# Sequence changes in a minibinder modelled against BetI

The target is the HTH-type transcriptional regulator BetI from Roseibium: MPKIGMEAERRRSLISATVDAIHECGYCDITMAQIARRAGVSGGLVHHYFGSKDQLLAATMRHLLKDLGDGIRERLSAAETPRERISAIIKGNFGGGQFQPAVIAAWLAFYVQSRTTQSNARLLQIYSARLTSNLTYNLRHFLKQNDASRVAEGIASMIDGVWIRQALRGKKVNRDDAVAMVEDYVDAQISHLTSTPPSALEQDKRSK

The starting design is a 71-residue minibinder: NEEEEFDKFIKELEEKIEEFERRGVSREDIRKDISDYVDEYAKKHDEDKDDLDVLMKFADEMVYIYQKPKD

Backbone model:
């Protein structure tokens, strides 16, 4: 049996256990021993793979960022126009496991730790740059660069804010409402800044 | 500072990919050149292996989005 395959499976199990531990106990209160116990492995094995609690959180966040990116990339493969690509990005941010209670808890812990841990701050920078870069590129098909950048920041801010509010309501998450709120913002901004509906503008880029 | 250098790096990466797209450079050649550029940044700033992997995946996603196949 290839050692790499077993190692990857064990790392994934430890990451899952970390997400669950953060949800149940809070990041400040969890220990490597508790994570090892949840994963059914020795504490020595956890230290072997990750080194420290902070490094385990960083590895957990890299995994969550990868899953988020994979989901967005999958939706982008079906998008044919710049407007559809913007929708793919929005839907990807509200899709998959993003509203699982354990994933919510992990993201909240990540945001808090990014203020004190350089590795987590770097990961947050990468996530933010990815989101705004991809949104700005597609928005430039409708808007001048300065407007596209400003609207992209607005979309990214609204995605984060809508996600947090939905995540913290405690009960029923409405993904369709979350997506619709951001989609409405996009359409309103494009219409306001161009005085032309977005669908009419999309044909201009394709005819060239 | 570090945040400003990272923002500059991202901007330069965006500009490189846009220039390659305008010149019709193949997706494979763009990926290779961008990968080398990301490696140089990571080496200069002593990025660890796991963070380099995240940066590489980000750069690959940008190439995918900027180089989406023509209809």
């Amino acid at each position: 049996m290839p050692k790499i395959g077993m190692e990857a499976e064990r790392r994934r199990s430890l990451i899952s256990a970390t997400v669950d531990a953060i949800h149940e106990c809070g990041y400040c209160d969890i220990t490597m021993a508790q994570i090892a116990r949840r994963a059914g492995v020795s504490g020595g094995l956890v230290h072997h793979y990750f080194g420290s609690k902070d490094q385990l959180l960083a590895a957990t966040m890299r995994h969550l960022l990868k899953d988020l990116g994979d989901g967005i990339r999958e939706r982008l493969s079906a998008a044919e126009t710049p407007r559809e690509r913007i929708s793919a990005i929005i839907k990807g941010n509200f899709g998959g496991g993003q509203f699982q209670p354990a994933v919510i808890a992990a993201w909240l812990a990540f945001y808090v730790q990014s203020r004190t841990t350089q590795s987590n701050a770097r990961l947050l920078q990468i996530y933010s740059a990815r989101l705004t870069s991809n949104l700005t590129y597609n928005l430039r098909h409708f808007l001048k660069q300065n407007d596209a950048s400003r609207v992209a920041e607005g979309i990214a801010s609204m995605i984060d804010g809508v996600w947090i509010r939905q995540a913290l309501r405690g009960k029923k998450v409405n993904r369709d409402d979350a997506v619709a709120m951001v989609e409405d913002y996009v359409d309103a901004q494009i219409s306001h800044l161009t005085s032309t509906p977005p669908s009419a503008l999309e044909q201009d880029k394709r005819s060239k | 500072n570090e945040e400003e250098e990272f923002d500059k790096f991202i901007k330069e990466l965006e500009e490189k990919i846009e220039e390659f797209e305008r010149r019709g450079v193949s997706r494979e050649d763009i990926r290779k050149d961008i990968s080398d550029y990301v490696d140089e940044y990571a080496k200069k700033h002593d990025e660890d292996k796991d963070d380099l992997d995240v940066l590489m995946k980000f750069a690959d996603e940008m190439v995918y989005i900027y180089q989406k196949p023509k209809d």

The site is largely helical and spans two main stretches of the target, Ala59 to Arg85 and Gln118 to Asn138, where arginines and polar residues lie among hydrophobic side chains. All structures here are computed, and each mutation's effect is inferred from the modelled interface rather than measured. Every candidate is compared with the template, the best design up to that point. The first template is the starting design, which cannot be placed on the target with confidence.

## 1. E3L, F6Y and D50T

Combining E3L and F6Y in the binder's first helix with D50T in its third is predicted to weaken binding. Two acids are removed and a ring gains a hydroxyl, but neither design docks convincingly, so contacts offer no explanation.

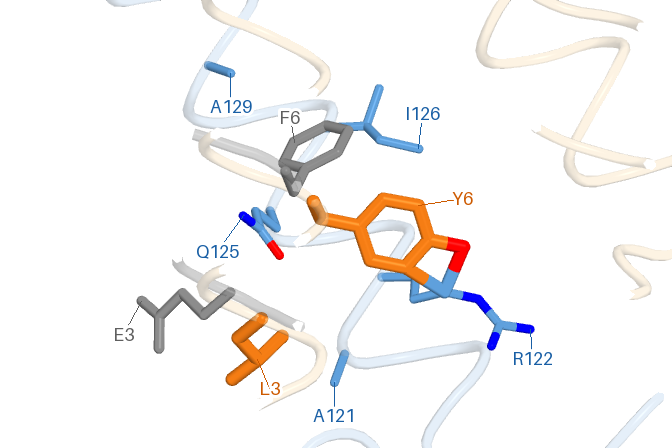
F6Y and E3L near the target's Arg122, Gln125 and Ile126, with old side chains in gray, new ones in orange and target residues in blue. Only one of the repeated predictions is pictured each time, with dashes for its possible hydrogen bonds; the text goes by what most predictions agree on, which may be fewer bonds.

## 2. E3M, V54F and Y66R

E3M in the first helix, with V54F and Y66R in the third, is predicted to strengthen binding. A defined pose emerges. Met3 rests on the target's Ala121, Arg122 and Gln125, and Phe54 on its Arg62, Leu65, Leu123 and Ile126. Binder Arg66 hydrogen-bonds to target Ser133 and lies against Tyr137. Added nonpolar contact and the hydrogen bond may both help, and this candidate becomes the template.

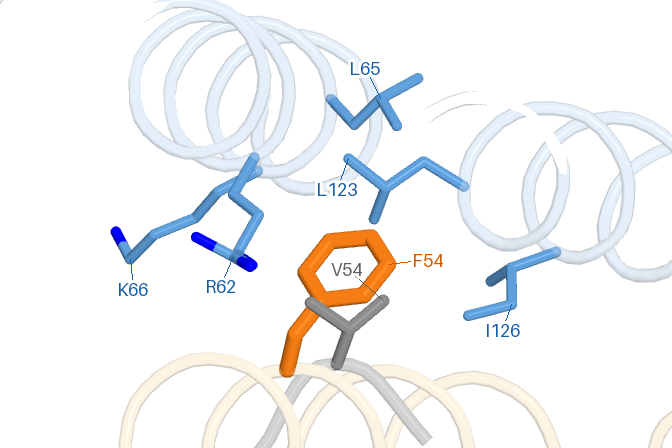
V54F beside the target's Arg62, Leu65, Leu123 and Ile126.

## 3. L55F and E61I

With L55F and E61I, both in the third helix, binding is predicted to weaken sharply. No reliable pose remains. In the template, Leu55 only grazes the target's Ile126, whereas Glu61 forms a salt bridge with its Arg130, an interaction isoleucine cannot supply.

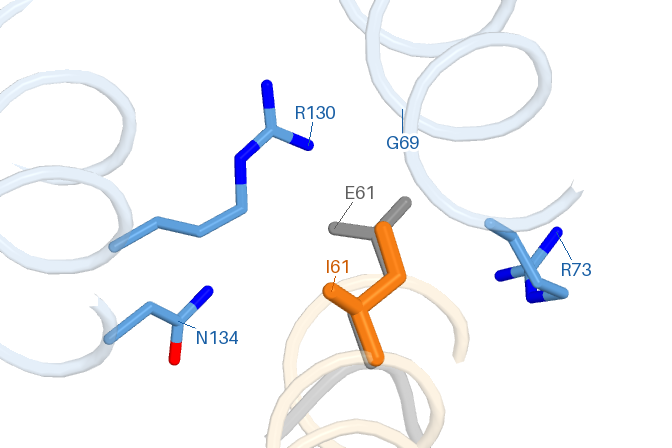
E61I among the target's Gly69, Arg73, Arg130 and Asn134.

## 4. D48E and E61R

The loop mutation D48E, paired with E61R, is predicted to weaken binding greatly. The pose again becomes uncertain. Binder Asp48 has no stable contact to lose. Arginine at 61 could relieve repulsion from the target's Asp70, but it would face Arg130 with a like charge, probably the greater cost.

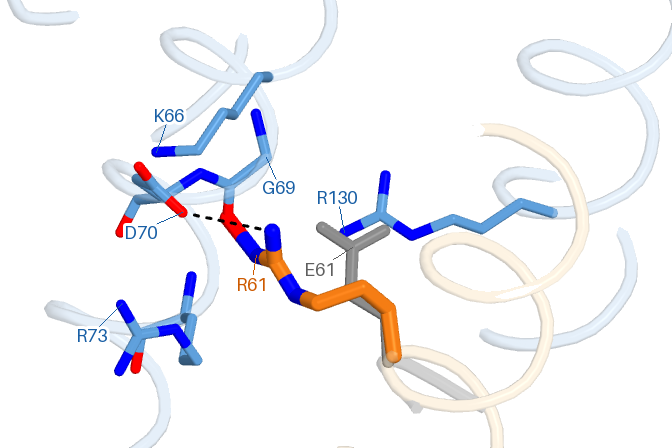
E61R with the target's Asp70, Arg73 and Arg130.

## 5. D50E and E61I

A large predicted weakening of binding follows D50E and E61I. This candidate also lacks a dependable pose. D50E keeps the charge that pairs with the target's Arg11, so suspicion falls on the recurring loss of binder Glu61.

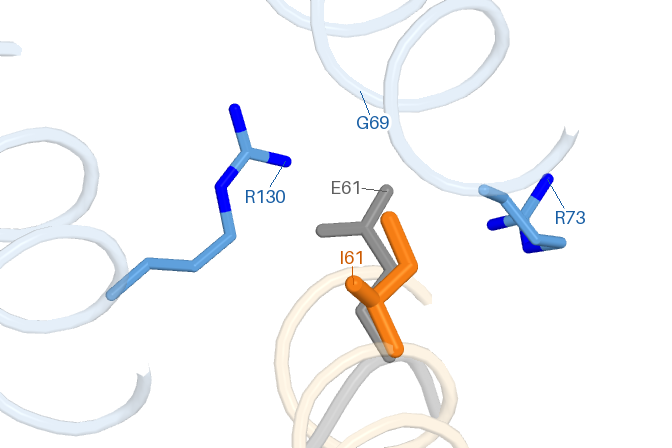
E61I near the target's Gly69, Arg73 and Arg130.

## 6. M3P, I65A and Q67V

Together, M3P, I65A and the loop mutation Q67V are predicted to strengthen binding. Pro3 gives up most of methionine's contacts, and Val67 newly brushes the target's Arg85. Ala65 retains isoleucine's contacts with target Leu76 and Asn134 and adds a backbone hydrogen bond to Asn138. The smaller side chain may let the helix settle closer, since binder Glu61 now also reaches target Ile72 and Asn134. All three mutations are carried forward.

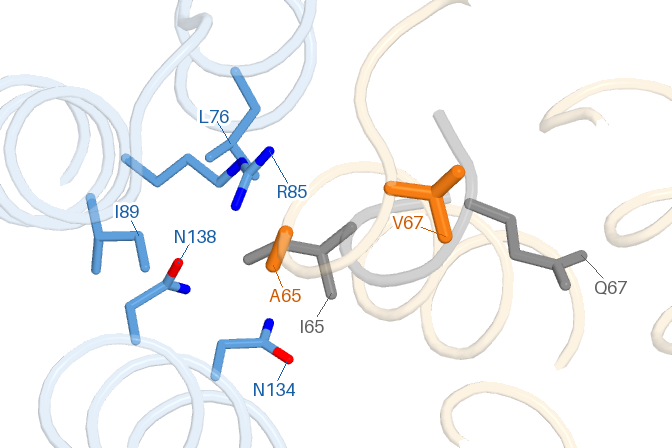
I65A and Q67V beside the target's Leu76, Arg85, Asn134 and Asn138.

## 7. F6M, F58W and A65Y

The set F6M, F58W and A65Y is predicted to weaken binding. Met6 adds the target's Arg122 to its neighbours, but Trp58, in the third helix, shifts from target Ile126 toward Ala129. Tyr65 hydrogen-bonds to the backbone of target Arg73 while losing Asn134 and Asn138. The larger rings may displace the helix.

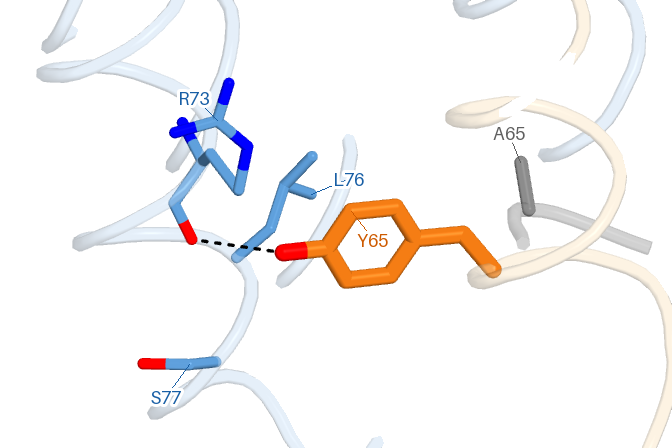
A65Y near the target's Arg73, Leu76 and Ser77, with the old binder superimposed on the new pose.

## 8. P3K and K57H

Binding is predicted to strengthen with P3K and K57H. Lys3, like proline, makes only glancing contact with the target's Gln125. In the third helix, His57 still lies against target Lys66 but, being mostly neutral, probably eases lysine's repulsion from Arg73. Binder Asp53 also gains a salt bridge to Lys66. This is the new template.

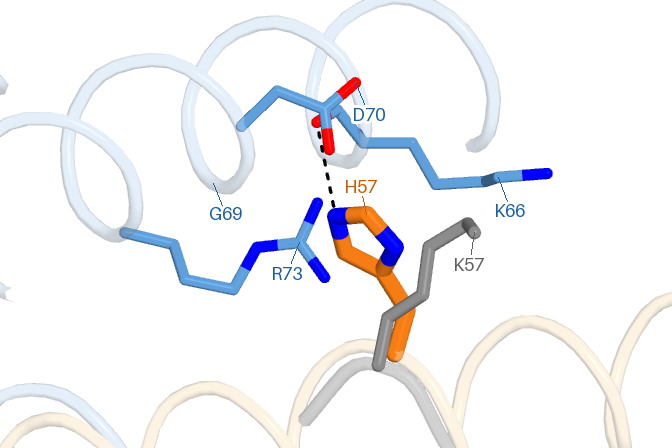
K57H among the target's Lys66, Asp70 and Arg73.

## 9. E47T, F58W and A65R

Introducing E47T, F58W and A65R is predicted to weaken binding substantially. Thr47, in a binder loop, forfeits the salt bridge to the target's Arg122, while Trp58 keeps its contacts with target Ile126 and Arg130. Arg65 exchanges the backbone hydrogen bond to target Asn138 for one to Arg85. Lost charge pairing and added bulk are both plausible causes.

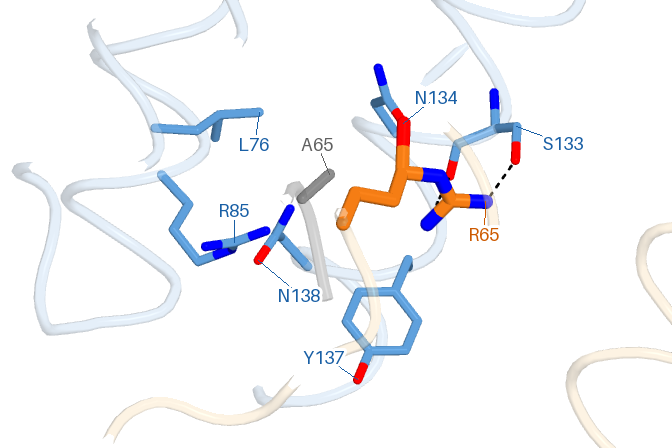
A65R beside the target's Arg85, Asn134 and Asn138.

## 10. E2P, E14D and D50E

E2P and E14D in the first helix, together with D50E, are predicted to weaken binding. Pro2 loses a faint contact with the target's Gln118, and Asp14 seems too short to keep glutamate's hydrogen bond to target Ser133. Glu50 switches its salt bridge from target Arg11 to Arg62.

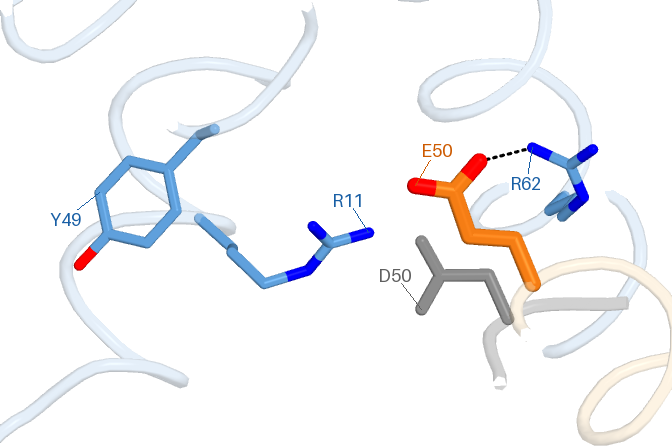
D50E with the target's Arg11, Tyr49 and Arg62.

## 11. F6L, D50E and F54V

For F6L, D50E and F54V, the prediction is stronger binding. Glu50 now bridges both Arg11 and Arg62 of the target, perhaps through its longer reach, although its earlier appearances show that this depends on context. Leu6 adds target Arg122 to its contacts, and binder Lys3 and Asp7 gain hydrogen bonds to target Gln125. Val54 touches less than phenylalanine, keeping target Arg62 and Leu123, so the ring is evidently dispensable here. The template takes all three mutations.

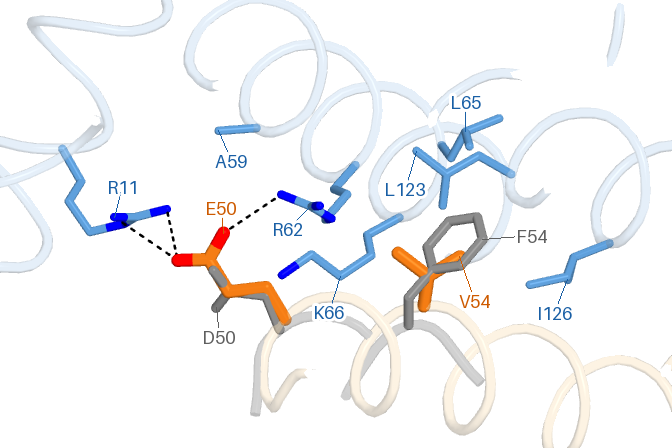
F54V and D50E near the target's Arg11, Arg62, Leu65 and Leu123.

## 12. E61V and M62S

The adjacent mutations E61V and M62S are predicted to weaken binding. Val61 touches the target's Gly69 but loses the salt bridge to Arg130 and the hydrogen bond to Asn134. Ser62 replaces methionine's packing on Arg130 with hydrogen bonds to both residues, and binder Glu14 pairs with Arg130, apparently without compensating.

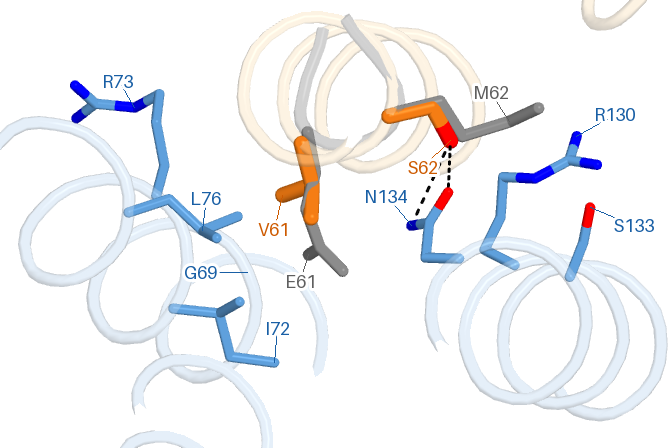
E61V and M62S among the target's Gly69, Ile72, Arg130 and Asn134.

## 13. M56L, E61V and M62S

When M56L accompanies E61V and M62S, binding is predicted to weaken markedly. Only M56L separates this candidate from the previous one, yet neither residue at that third-helix position steadily touches the target. Its effect is probably indirect, as the salt bridges from binder Glu47 to target Arg122 and from binder Glu50 to target Arg11 disappear.

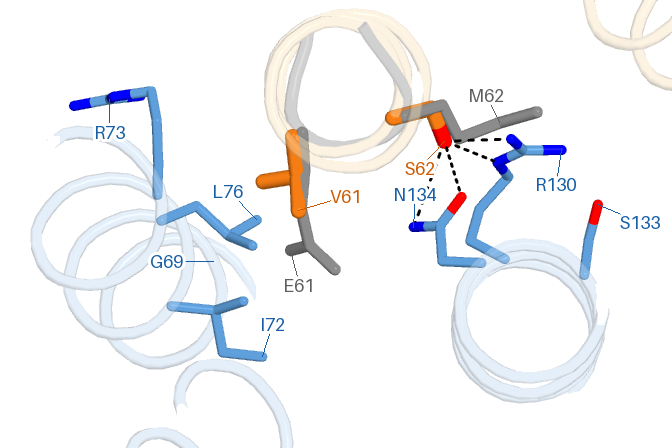
E61V and M62S with the target's Ile72, Arg73, Arg130 and Asn134.

## 14. E14K, E61P and M62Q

E14K, E61P and M62Q are predicted to weaken binding severely. The binder can no longer be positioned reliably. The acids that engage the target's Ser133, Arg130 and Asn134 are gone, as is the methionine against Arg130, and proline may distort the third helix.

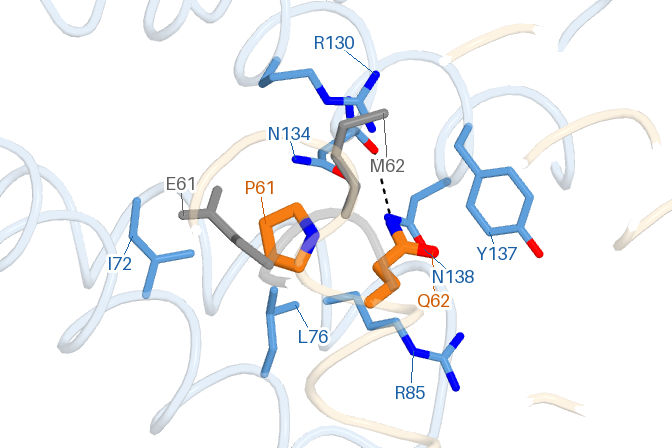
E61P and M62Q near the target's Ile72, Arg130 and Asn134.

## 15. E47D, D53N and E61K

Weaker binding is predicted for E47D, D53N and E61K. Asp47 preserves the salt bridge to the target's Arg122, but neutral Asn53 releases target Lys66. Lys61 abandons target Arg130 and Asn134 to lie against Gly69 and Arg73. Both losses suggest that this basic surface favors acidic partners.

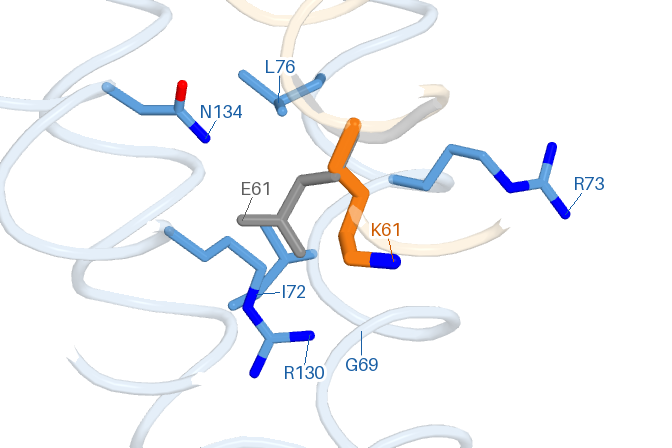
E61K beside the target's Gly69, Arg73, Arg130 and Asn134.

## 16. E50A, F58Y and A65E

The combination E50A, F58Y and A65E is predicted to weaken binding considerably. Ala50 cannot form salt bridges with the target's Arg11 and Arg62. Tyr58 leaves target Leu65, Ile126 and Tyr127, perhaps drawn away by new hydrogen bonds to Ser133 and the Ala129 backbone. Glu65 keeps target Leu76 but loses Asn134 and Asn138.

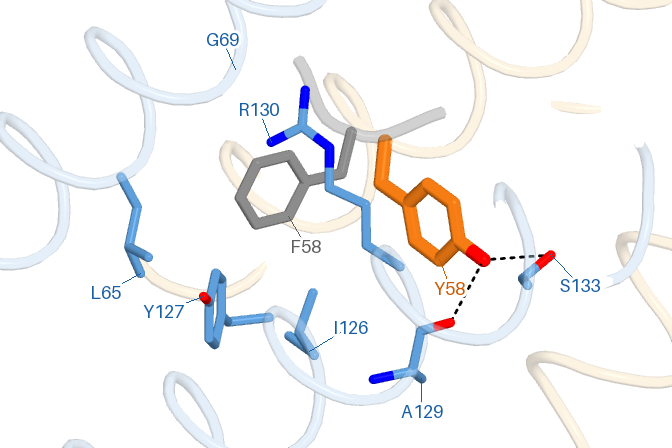
F58Y among the target's Leu65, Ile126, Ala129 and Ser133.

## The best design and what BetI favors

The best design overall is candidate 11: NEKEELDKFIKELEEKIEEFERRGVSREDIRKDISDYVDEYAKKHDEDKEDLDVLMHFADEMVYARVKPKD

It differs from the start by E3K, F6L, D50E, K57H, I65A, Y66R and Q67V. Its modelled interface is confident, and it is predicted to bind far more strongly.

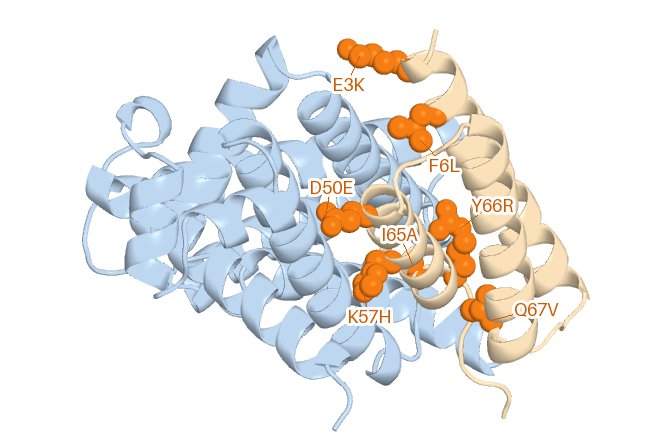
The final complex, with the target pale blue, the binder pale orange and side chains that differ from the start as orange spheres.

The predictions favor a binder whose third helix sets acids against the target's basic residues. Glu61 has the strongest support: it engages target Arg130 and Asn134, and every candidate lacking it fares worse, although it is never changed alone. Binder Glu50 pairs with target Arg11 and Arg62, Asp53 with Lys66, and the loop's Glu47 with Arg122. Largely neutral histidine appears to suit position 57, near target Lys66 and Arg73.

Among these charges, the models favor hydrophobic residues of restrained size: Val54 against target Leu123, Phe58 against Leu65, Ile126 and Tyr127, Met62 against Arg130, and Ala65 against Leu76 and Asn134. The first helix contributes Leu6 near target Ile126, while binder Glu14 and Arg66 have the length to hydrogen-bond to target Ser133.

The predictions argue against removing or reversing the charge at binder position 61, shortening Glu14, enlarging Phe58, or placing bulky polar or charged residues at 65. Because these mutations always come in combinations, the cost of each remains an inference.